The target was a YdgH/BhsA/McbA-like domain-containing protein from Thorsellia anophelis.

Target sequence: MNFFKIGLVMALTFMFSSVWAAELVEVQNGQRIGSIVESSHNGIEEGLARIAIQADEMGGKSYRITGINDNENGSFNIFAEVYR

Starting antibody Fv, numbered sequentially along each chain: VH: QVQLVQSGAEVKKPGSSVKVSCKASGGNFSNGALGWVRQAPGQGLEWVGSVMPFDGSTNYARKFQGRVTITADKSSNIAYMELTSLRFEDTAVYYCAREVYQKSGSSTIYYSNSLAVWGQGTTVTVSS VL: QSALTQPPSASGSPGQSVTISCTGTYNNIGNNNYVSWYQQHAGKVPKLMIFEVNKRPSGVPDRFSGSKSGNTASLTVSGLQAEDEADYYCSSTDYSTNELVFGGGTKLTVL

A model of the two together, with the target as the first chain:
């Protein structure tokens, strides 16, 4: 693999990480702009990924998971707050 | 269909306290913030504060910090706003209101920081 | 007074368009901040007309539109009708104080 491709991939990754990705945080670190409720039917990991996407689409810079409830039918409700 | 029904009008003396209730029916009481907005006679809208019923977290306008307590009781679907050390200028109609919600895809609901559903208002008059 | 500045009044004739401005700062309008607009008829509760700058709740006619540029948000009412006569308030969340703030209101008169 030539080092030019390695440099381009790292640069693109940095650009996405620094501009468009809402950051998962453990405490509120900004102004609350809204909240998300995600119904996860295919495991918690898929639901967490959809929350990250939704937080970014809402213009959030960060988000915090505030709760996870078992629906007792193989699905979960996942709750997040979104900050700017 | 979410509905918000507030407690009745109150007449209070300066220095006393008032506690206004807001009962929610329909929808999901725990999800989305519940805000309190007041309007003095002939004046505009003024935000007092909000509560997230899911975890009880609050956010108060600095003007009211130290005099206001906003709570939510998930078991009864009732939110409360208590304002202490009342002054003549606290005379107003006090509204509760809920955030607008939207669906995203088939599995996601989100709430925006804008107030779509409003209670009928509670008139609080502070008079000697 | 109000953190957001609106003209105290606006007017138009039936069928015309009117635009109501809402001017704030970088911290409440100018950054990627969302703006909402509320309509209030005399003696009635406020009604959400616009949220997230330019979105309409269900049941709000498309002759109501919102936009922003720099530190100024705008509500445009096209095809003006008599029932549009009301007070209009803009609102946003201040980035630095974390407070929801309202404009002072604009009384729209239909001539």
């Amino acid at each position: 693999m030539n080092f030019f491709k390695i440099g381009l991939v790292m640069a693109l990754t940095f650009m996405f990480s620094s501009v468009w990705a809402a950051e998962l945080v453990e405490v509120q670190n900004g102004q609350r702009i809204g909240s998300i409720v995600e119904s996860s039917h295919n495991g918690i990991e898929e639901g967490l990924a959809r929350i990250a996407i939704q937080a970014d689409e809402m213009g959030g810079k960060s988000y915090r998971i505030t709760g996870i409830n078992d629906n007792e039918n193989g699905s979960f409700n996942i709750f997040a707050e979104v900050y700017r | 269909q979410v509905q918000l029904v507030q407690s009745g009008a109150e007449v209070k003396k300066p220095g006393s306290s008032v506690k206004v209730s807001c009962k929610a029916s329909g929808g999901n009481f725990s999800n989305g913030a519940l805000g309190w907005v007041r309007q003095a006679p002939g004046q505009g809208l003024e935000w007092v504060g909000s509560v997230m019923p899911f975890d009880g977290s609050t956010n108060y306008a600095r003007k009211f910090q130290g005099r206001v307590t906003i709570t939510a009781d998930k078991s009864s679907n009732i939110a409360y706003m208590e304002l202490t050390s009342l002054r003549f200028e606290d005379t107003a109609v006090y509204y509760c209101a809920r955030e607008v919600y939207q669906k995203s895809g088939s599995s996601t609901i989100y709430y925006s920081n804008s107030l779509a559903v409003w209670g009928q208002g509670t008139t609080v008059t502070v008079s000697s | 007074q109000s953190a957001l500045t609106q003209p105290p009044s606006a007017s138009g004739s039936p069928g015309q368009s009117v635009t109501i401005s809402c001017t704030g700062t970088y911290n409440n309008i100018g950054n990627n901040n969302y703006v909402s607009w509320y309509q209030q008829h005399a003696g009635k509760v406020p009604k959400l007309m616009i949220f997230e700058v330019n979105k309409r709740p269900s049941g709000v006619p498309d002759r109501f539109s919102g936009s922003k540029s720099g530190n100024t948000a705008s509500l445009t009412v096209s095809g003006l009708q008599a029932e549009d006569e009301a007070d209009y308030y803009c609102s946003s969340t201040d980035y630095s104080t974390n407070e929801l703030v309202f404009g002072g209101g604009t009384k729209l008169t239909v001539l």

All structures and binding effects described here were predicted by a model, and none was measured.

The first step combined heavy-chain I109F and N113D, both in CDR-H3, and the variant underperformed the starting design by a wide margin in silico. F109 kept the backbone hydrogen bond to target V37, while D113 lost most of the asparagine's packing against target I33. These modest changes did not explain so large a drop, and both substitutions were dropped.

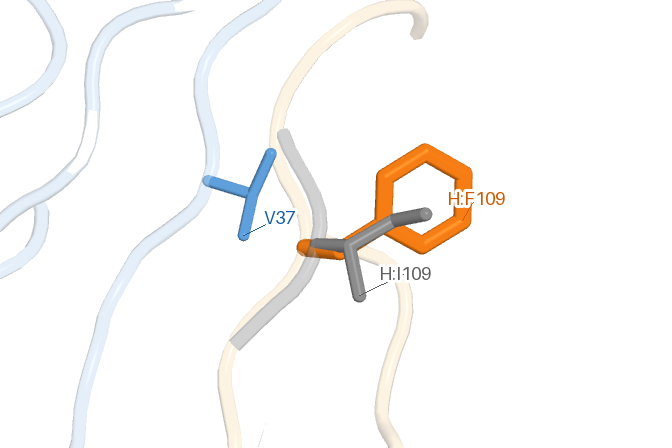
Heavy-chain I109F near target V37, with the old side chain in gray, the new one in orange and target residues in blue. Throughout, dashed lines are the polar contacts of just the one model drawn; the text counts only contacts that most of the models share.

Heavy-chain N113D with light-chain T97D, in CDR-L3, left the prediction about level. D113 again only grazed target I33, and D97 brushed target Q31, where the threonine had made no steady contact. Neither was kept. Since D113 was tolerated here, I109F became the likelier cause of the previous loss.

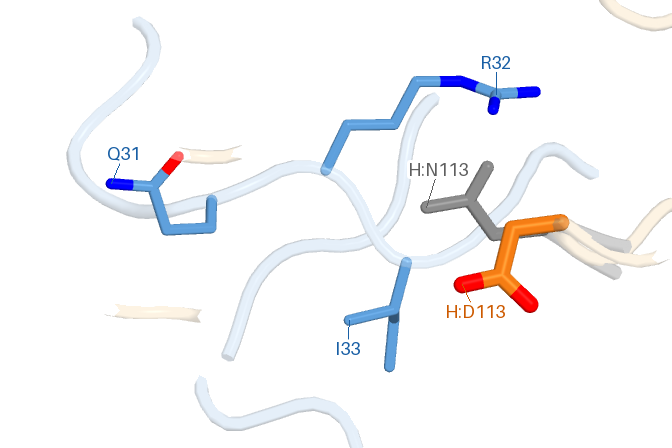
Heavy-chain N113D beside target Q31, R32 and I33.

Heavy-chain S107G and Y111Q came out far behind in the prediction, and the complex could not be modelled reliably. In the starting design, these CDR-H3 residues had paired backbone to backbone with target S39 and S35, respectively, and S107 had also hydrogen-bonded to target E38 and R50. Glycine has no hydroxyl and makes a loop more flexible, which may have loosened this pairing.

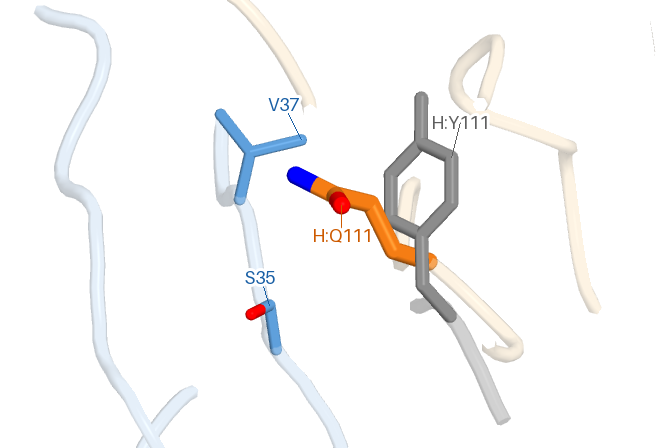
Heavy-chain Y111Q with target S35 and V37.

Pairing heavy-chain S104N with light-chain T93V made little predicted difference. In CDR-H3, N104 kept the serine's hydrogen bond to Q54 on the target's helix and added one to target E57. In CDR-L3, V93 gave up the threonine's packing on target Q31. The changes may have offset each other or mattered little, and neither was carried forward.

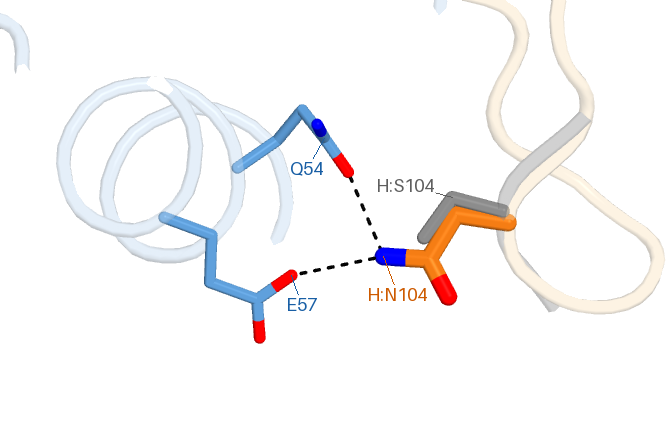
Heavy-chain S104N next to target Q54 and E57.

For heavy-chain S107R and Y110D, the predicted effect was strongly negative, and no dependable binding pose emerged. Y110 had lain against target I36, Q54 and M58, a partly hydrophobic patch between strand and helix that seemed a poor home for aspartate. Arginine at 107 would also have put bulk and positive charge near target R50.

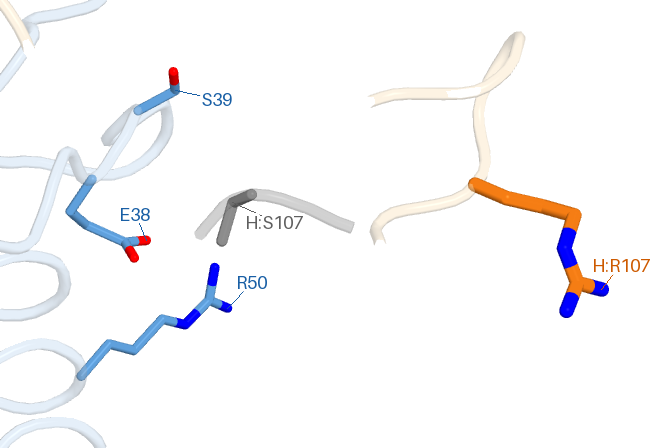
Heavy-chain S107R laid onto the earlier design's pose, with target E38, S39 and R50.

The variant with heavy-chain D55W and light-chain N98S was expected to be a much weaker binder. D55, in CDR-H2, had sat close to the like charge of target E81, and N98, in CDR-L3, had packed on target Q31. Any relief of repulsion was perhaps outweighed by tryptophan's bulk or the shorter side chain at 98, but the placement of the antibody was too uncertain to tell.

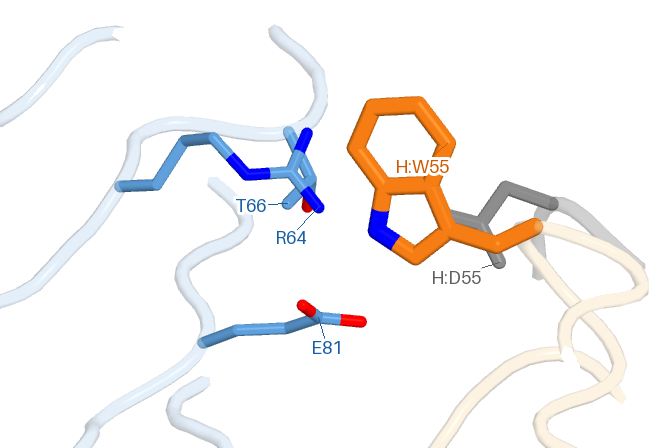
Heavy-chain D55W among target R64, T66 and E81.

Heavy-chain F54N and light-chain N32Y together outperformed the starting design in silico and gave the new working design. In CDR-H2, N54 retained little of the phenylalanine's packing on target T66, G67 and F79. In CDR-L1, Y32 replaced a backbone hydrogen bond to target R84 with packing, a natural fit for an aromatic ring beside arginine. Heavy-chain N31 also gained packing on target F79, while heavy-chain M52 packed on target R32 and N113 hydrogen-bonded to it. These additions may have compensated for the lost phenylalanine.

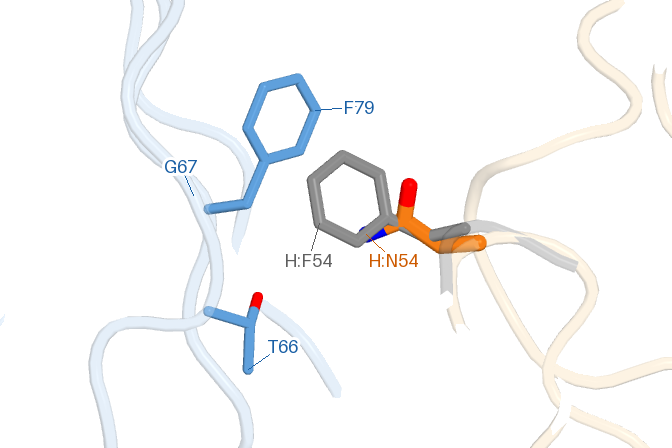
Heavy-chain F54N facing target T66, G67 and F79.

Heavy-chain G32D and Y111N fell far behind the working design in the prediction. In CDR-H1, the glycine had just reached target R32, but the aspartate formed no salt bridge or other steady contact. N111 lost the tyrosine's backbone bond and packing with target S35. CDR-H3 appeared to slip along the strand, with heavy-chain T108 now pairing with target V37 and S107 releasing target S39. Which change did the harm was unclear.

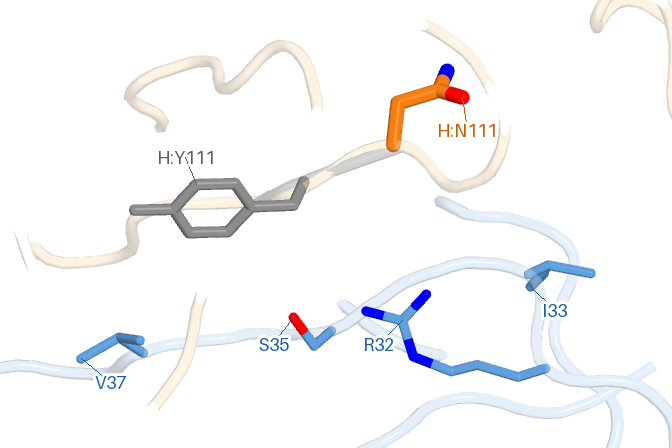
Heavy-chain Y111N with target R32, I33, S35 and V37.

Heavy-chain N54F with light-chain Y32D roughly tied with the working design in silico and was not adopted. F54 recovered packing on target T66 and F79. D32 traded ring packing on target R84 for a backbone hydrogen bond, without a salt bridge, and heavy-chain M52 lost its contact with target R32. A gain at one site plausibly balanced a loss at the other.

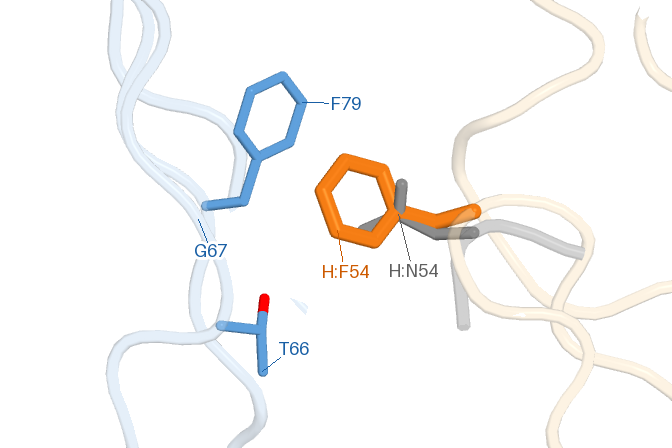
Heavy-chain N54F against target T66, G67 and F79.

Heavy-chain S107R and I109A underperformed severely in silico, leaving no trustworthy pose. S107 had bonded to target E38 and the backbone of S39, and I109 to the backbone of target V37. Alanine could in principle keep that bond, but it lacks the branching that favors an extended strand. Arginine at 107 had now featured in two large losses, though never alone.

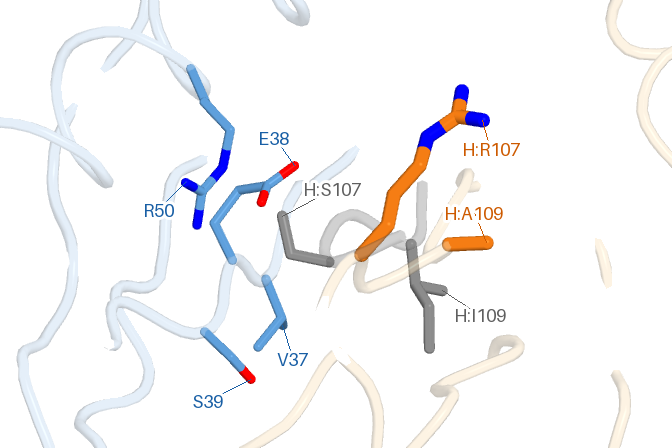
Heavy-chain S107R and I109A alongside target V37, E38, S39 and R50.

With heavy-chain N31L and light-chain N98L, the predicted effect was sharply negative. In CDR-H1, L31 still packed on target F79 but no longer on V37. L98 stayed against target Q31 but could not make the asparagine's hydrogen bond, and heavy-chain N113 lost its bond to target R32. Hydrophobic side chains were apparently no replacement for the amides at one or both positions.

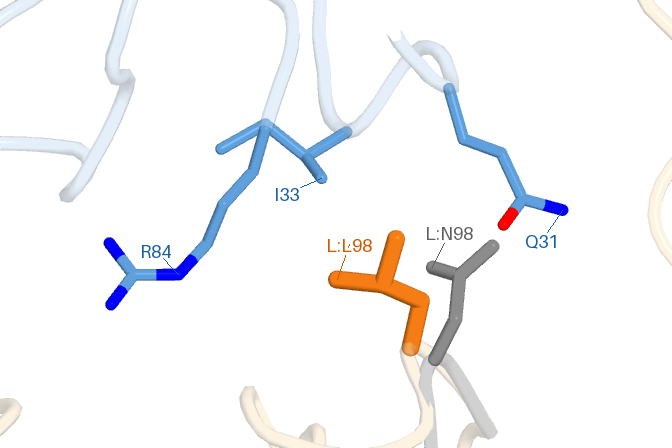
Light-chain N98L with target Q31, I33 and R84, the old binder laid onto the new pose.

Heavy-chain N113R plus light-chain Y32F was expected to bind far more weakly, and the model could not settle on a complex. N113 had hydrogen-bonded to target R32, so arginine would have brought two positive charges together. That seemed a likelier cause than Y32F, which retained a ring able to pack on target R84, although the two were not separated.

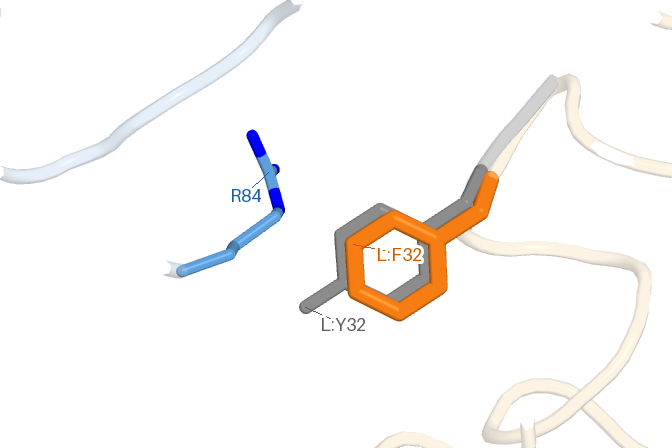
Light-chain Y32F laid onto the earlier design's pose beside target R84.

Heavy-chain S107I and Y110D likewise came out far behind in the prediction, with no reliable docking. Isoleucine had no hydroxyl to offer target E38, and aspartate could not reproduce the tyrosine's packing on target Q54 and M58. Every replacement of S107 had accompanied a large loss, suggesting a need for a small polar residue, but each had come with a second CDR-H3 substitution.

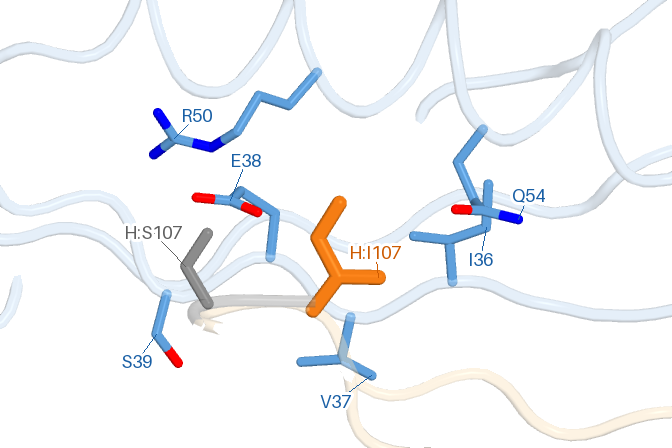
Heavy-chain S107I near target I36, V37, E38, S39, R50 and Q54.

The next step, heavy-chain N113D and A116G, underperformed the working design in silico. D113 lost the hydrogen bond to target R32 and, despite its opposite charge, only skimmed R32 and I33. Position 116, at the base of CDR-H3, made no steady target contact as either residue. Since D113 had been tolerated earlier, added flexibility from glycine may have contributed.

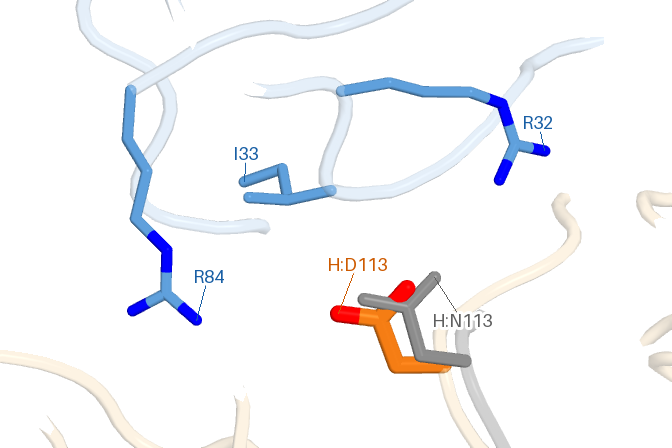
Heavy-chain N113D with target R32, I33 and R84.

Heavy-chain Y111Q with N113E was predicted to be about neutral and was not kept. Q111 lost the contacts with target S35, and E113 did not engage target R32. The loop rearranged, however: heavy-chain S106 took over the backbone bond to target S39 from S107 and hydrogen-bonded to target E38 and R50. This alternative pairing may have made up the difference, so Y111 was not indispensable.

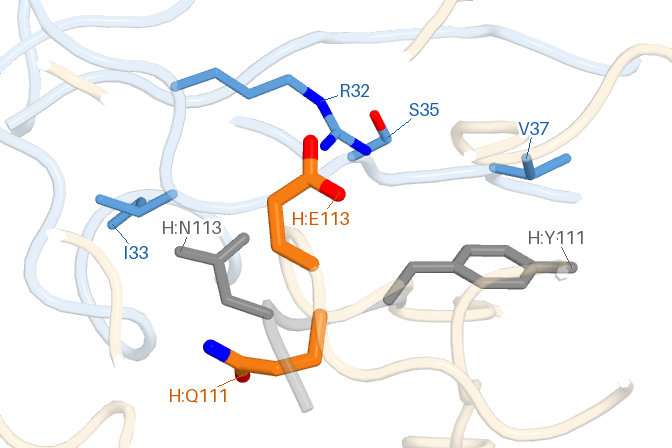
Heavy-chain Y111Q and N113E by target R32, I33, S35 and V37.

Heavy-chain Y110R and light-chain Y34L gave what was expected to be a weaker binder. R110 kept the packing on target Q54 and M58, adding a hydrogen bond to Q54 and a salt bridge to target E57. In CDR-L1, L34 packed on target I33 but lost the tyrosine's hydrogen bond to the backbone of target M58. Heavy-chain N31 also left target F79. The new polar contacts, which compete with water, may not have repaid these losses.

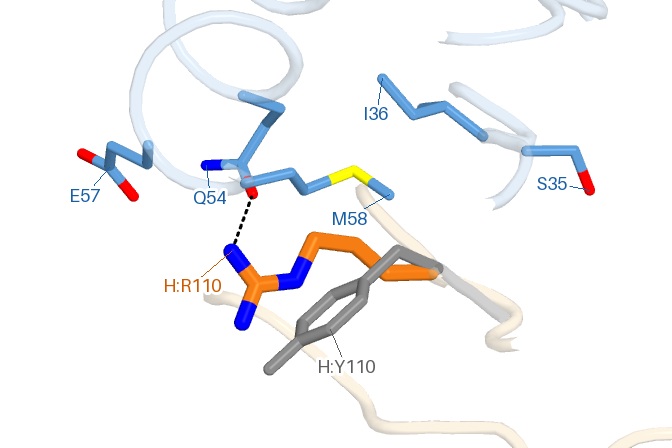
Heavy-chain Y110R with target S35, I36, Q54, E57 and M58.

Heavy-chain M52I and light-chain T93S came out ahead in the prediction, and both entered the working design. In CDR-H2, I52 kept the methionine's packing on target R32 and extended it to target E81. S93 lightly touched target Q31, where the threonine by then had no steady contact. The stiffer, branched isoleucine may have fitted the sheet better, though its share of the gain was not isolated.

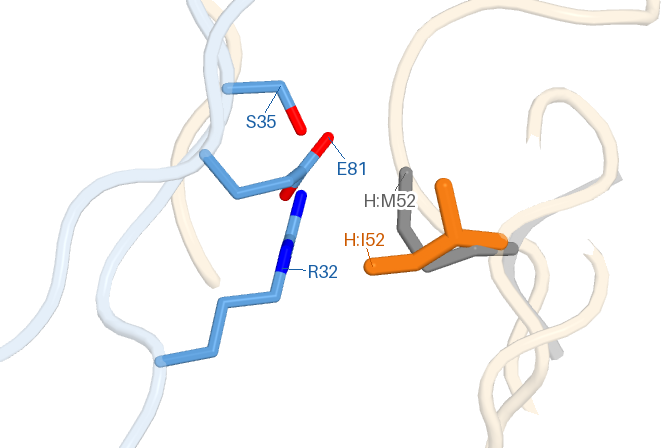
Heavy-chain M52I against target R32, S35 and E81.

Heavy-chain N54F and S112G outperformed that design in silico and were both retained. F54 restored packing on target T66, G67 and F79. In CDR-H3, S112 had only grazed target I33 and G34, whereas G112 formed a backbone hydrogen bond with I33, perhaps because glycine let the chain approach more closely. The loop's pairing shifted by one residue, with heavy-chain S106 now opposite target S39 and T108 opposite target V37. Heavy-chain S107 lost its bonds to target S39 and R50, and heavy-chain N31 its packing on target F79.

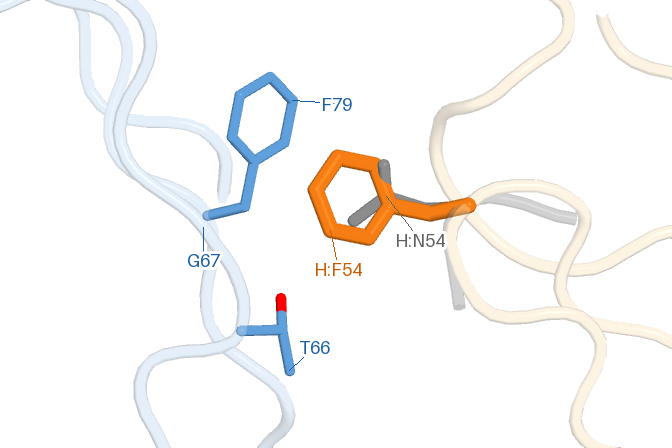
Heavy-chain N54F beside target T66, G67 and F79.

This was the best design overall, with a confidently modelled interface, and it was expected to be a much stronger binder than the start. It carried heavy-chain M52I and S112G and light-chain N32Y and T93S, with heavy-chain position 54 back at phenylalanine.

Final sequence: VH: QVQLVQSGAEVKKPGSSVKVSCKASGGNFSNGALGWVRQAPGQGLEWVGSVIPFDGSTNYARKFQGRVTITADKSSNIAYMELTSLRFEDTAVYYCAREVYQKSGSSTIYYGNSLAVWGQGTTVTVSS VL: QSALTQPPSASGSPGQSVTISCTGTYNNIGNYNYVSWYQQHAGKVPKLMIFEVNKRPSGVPDRFSGSKSGNTASLTVSGLQAEDEADYYCSSSDYSTNELVFGGGTKLTVL

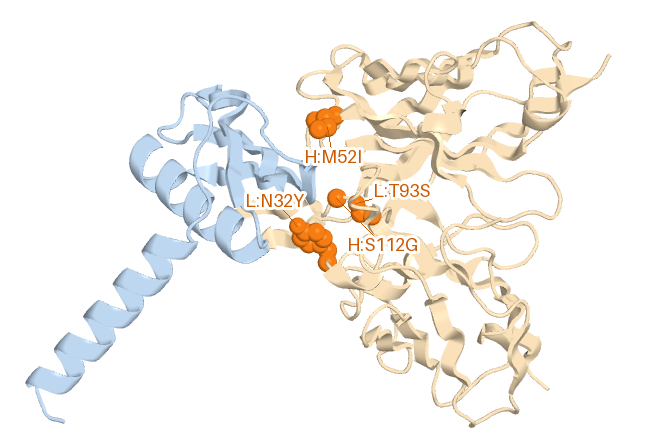
The final complex, with the target in pale blue, the binder in pale orange and side chains that differ from the start as orange spheres.

Above all, the predictions favored a CDR-H3 that ran along the target's strand, with heavy-chain S106, T108, Y110 and G112 bonding backbone to backbone with target S39, V37, S35 and I33, respectively. Small hydroxyl residues at heavy-chain 106 and 107 served target E38, and hydrophobic I109 covered target I36, Q54 and M58. Because the loop could slide, these roles mattered more than fixed position numbers.

Across the sheet, the favored design placed heavy-chain F54 on target T66, G67 and F79, heavy-chain I52 and acidic E99 at target R32, and heavy-chain D55 in a salt bridge with target R64. Light-chain Y32, Y34 and Y95 packed around target R84, with S93 hydrogen-bonding to it, while light-chain N98 lay against target Q31.

The predictions disfavored variants that replaced heavy-chain S107 or I109, put a charge at heavy-chain 110 or arginine at 113, or exchanged heavy-chain N31, heavy-chain D55 or light-chain N98. Acids introduced near the target's arginines brought no predicted gain. Since every step changed two residues, these preferences were firmer for the combinations than for any single substitution.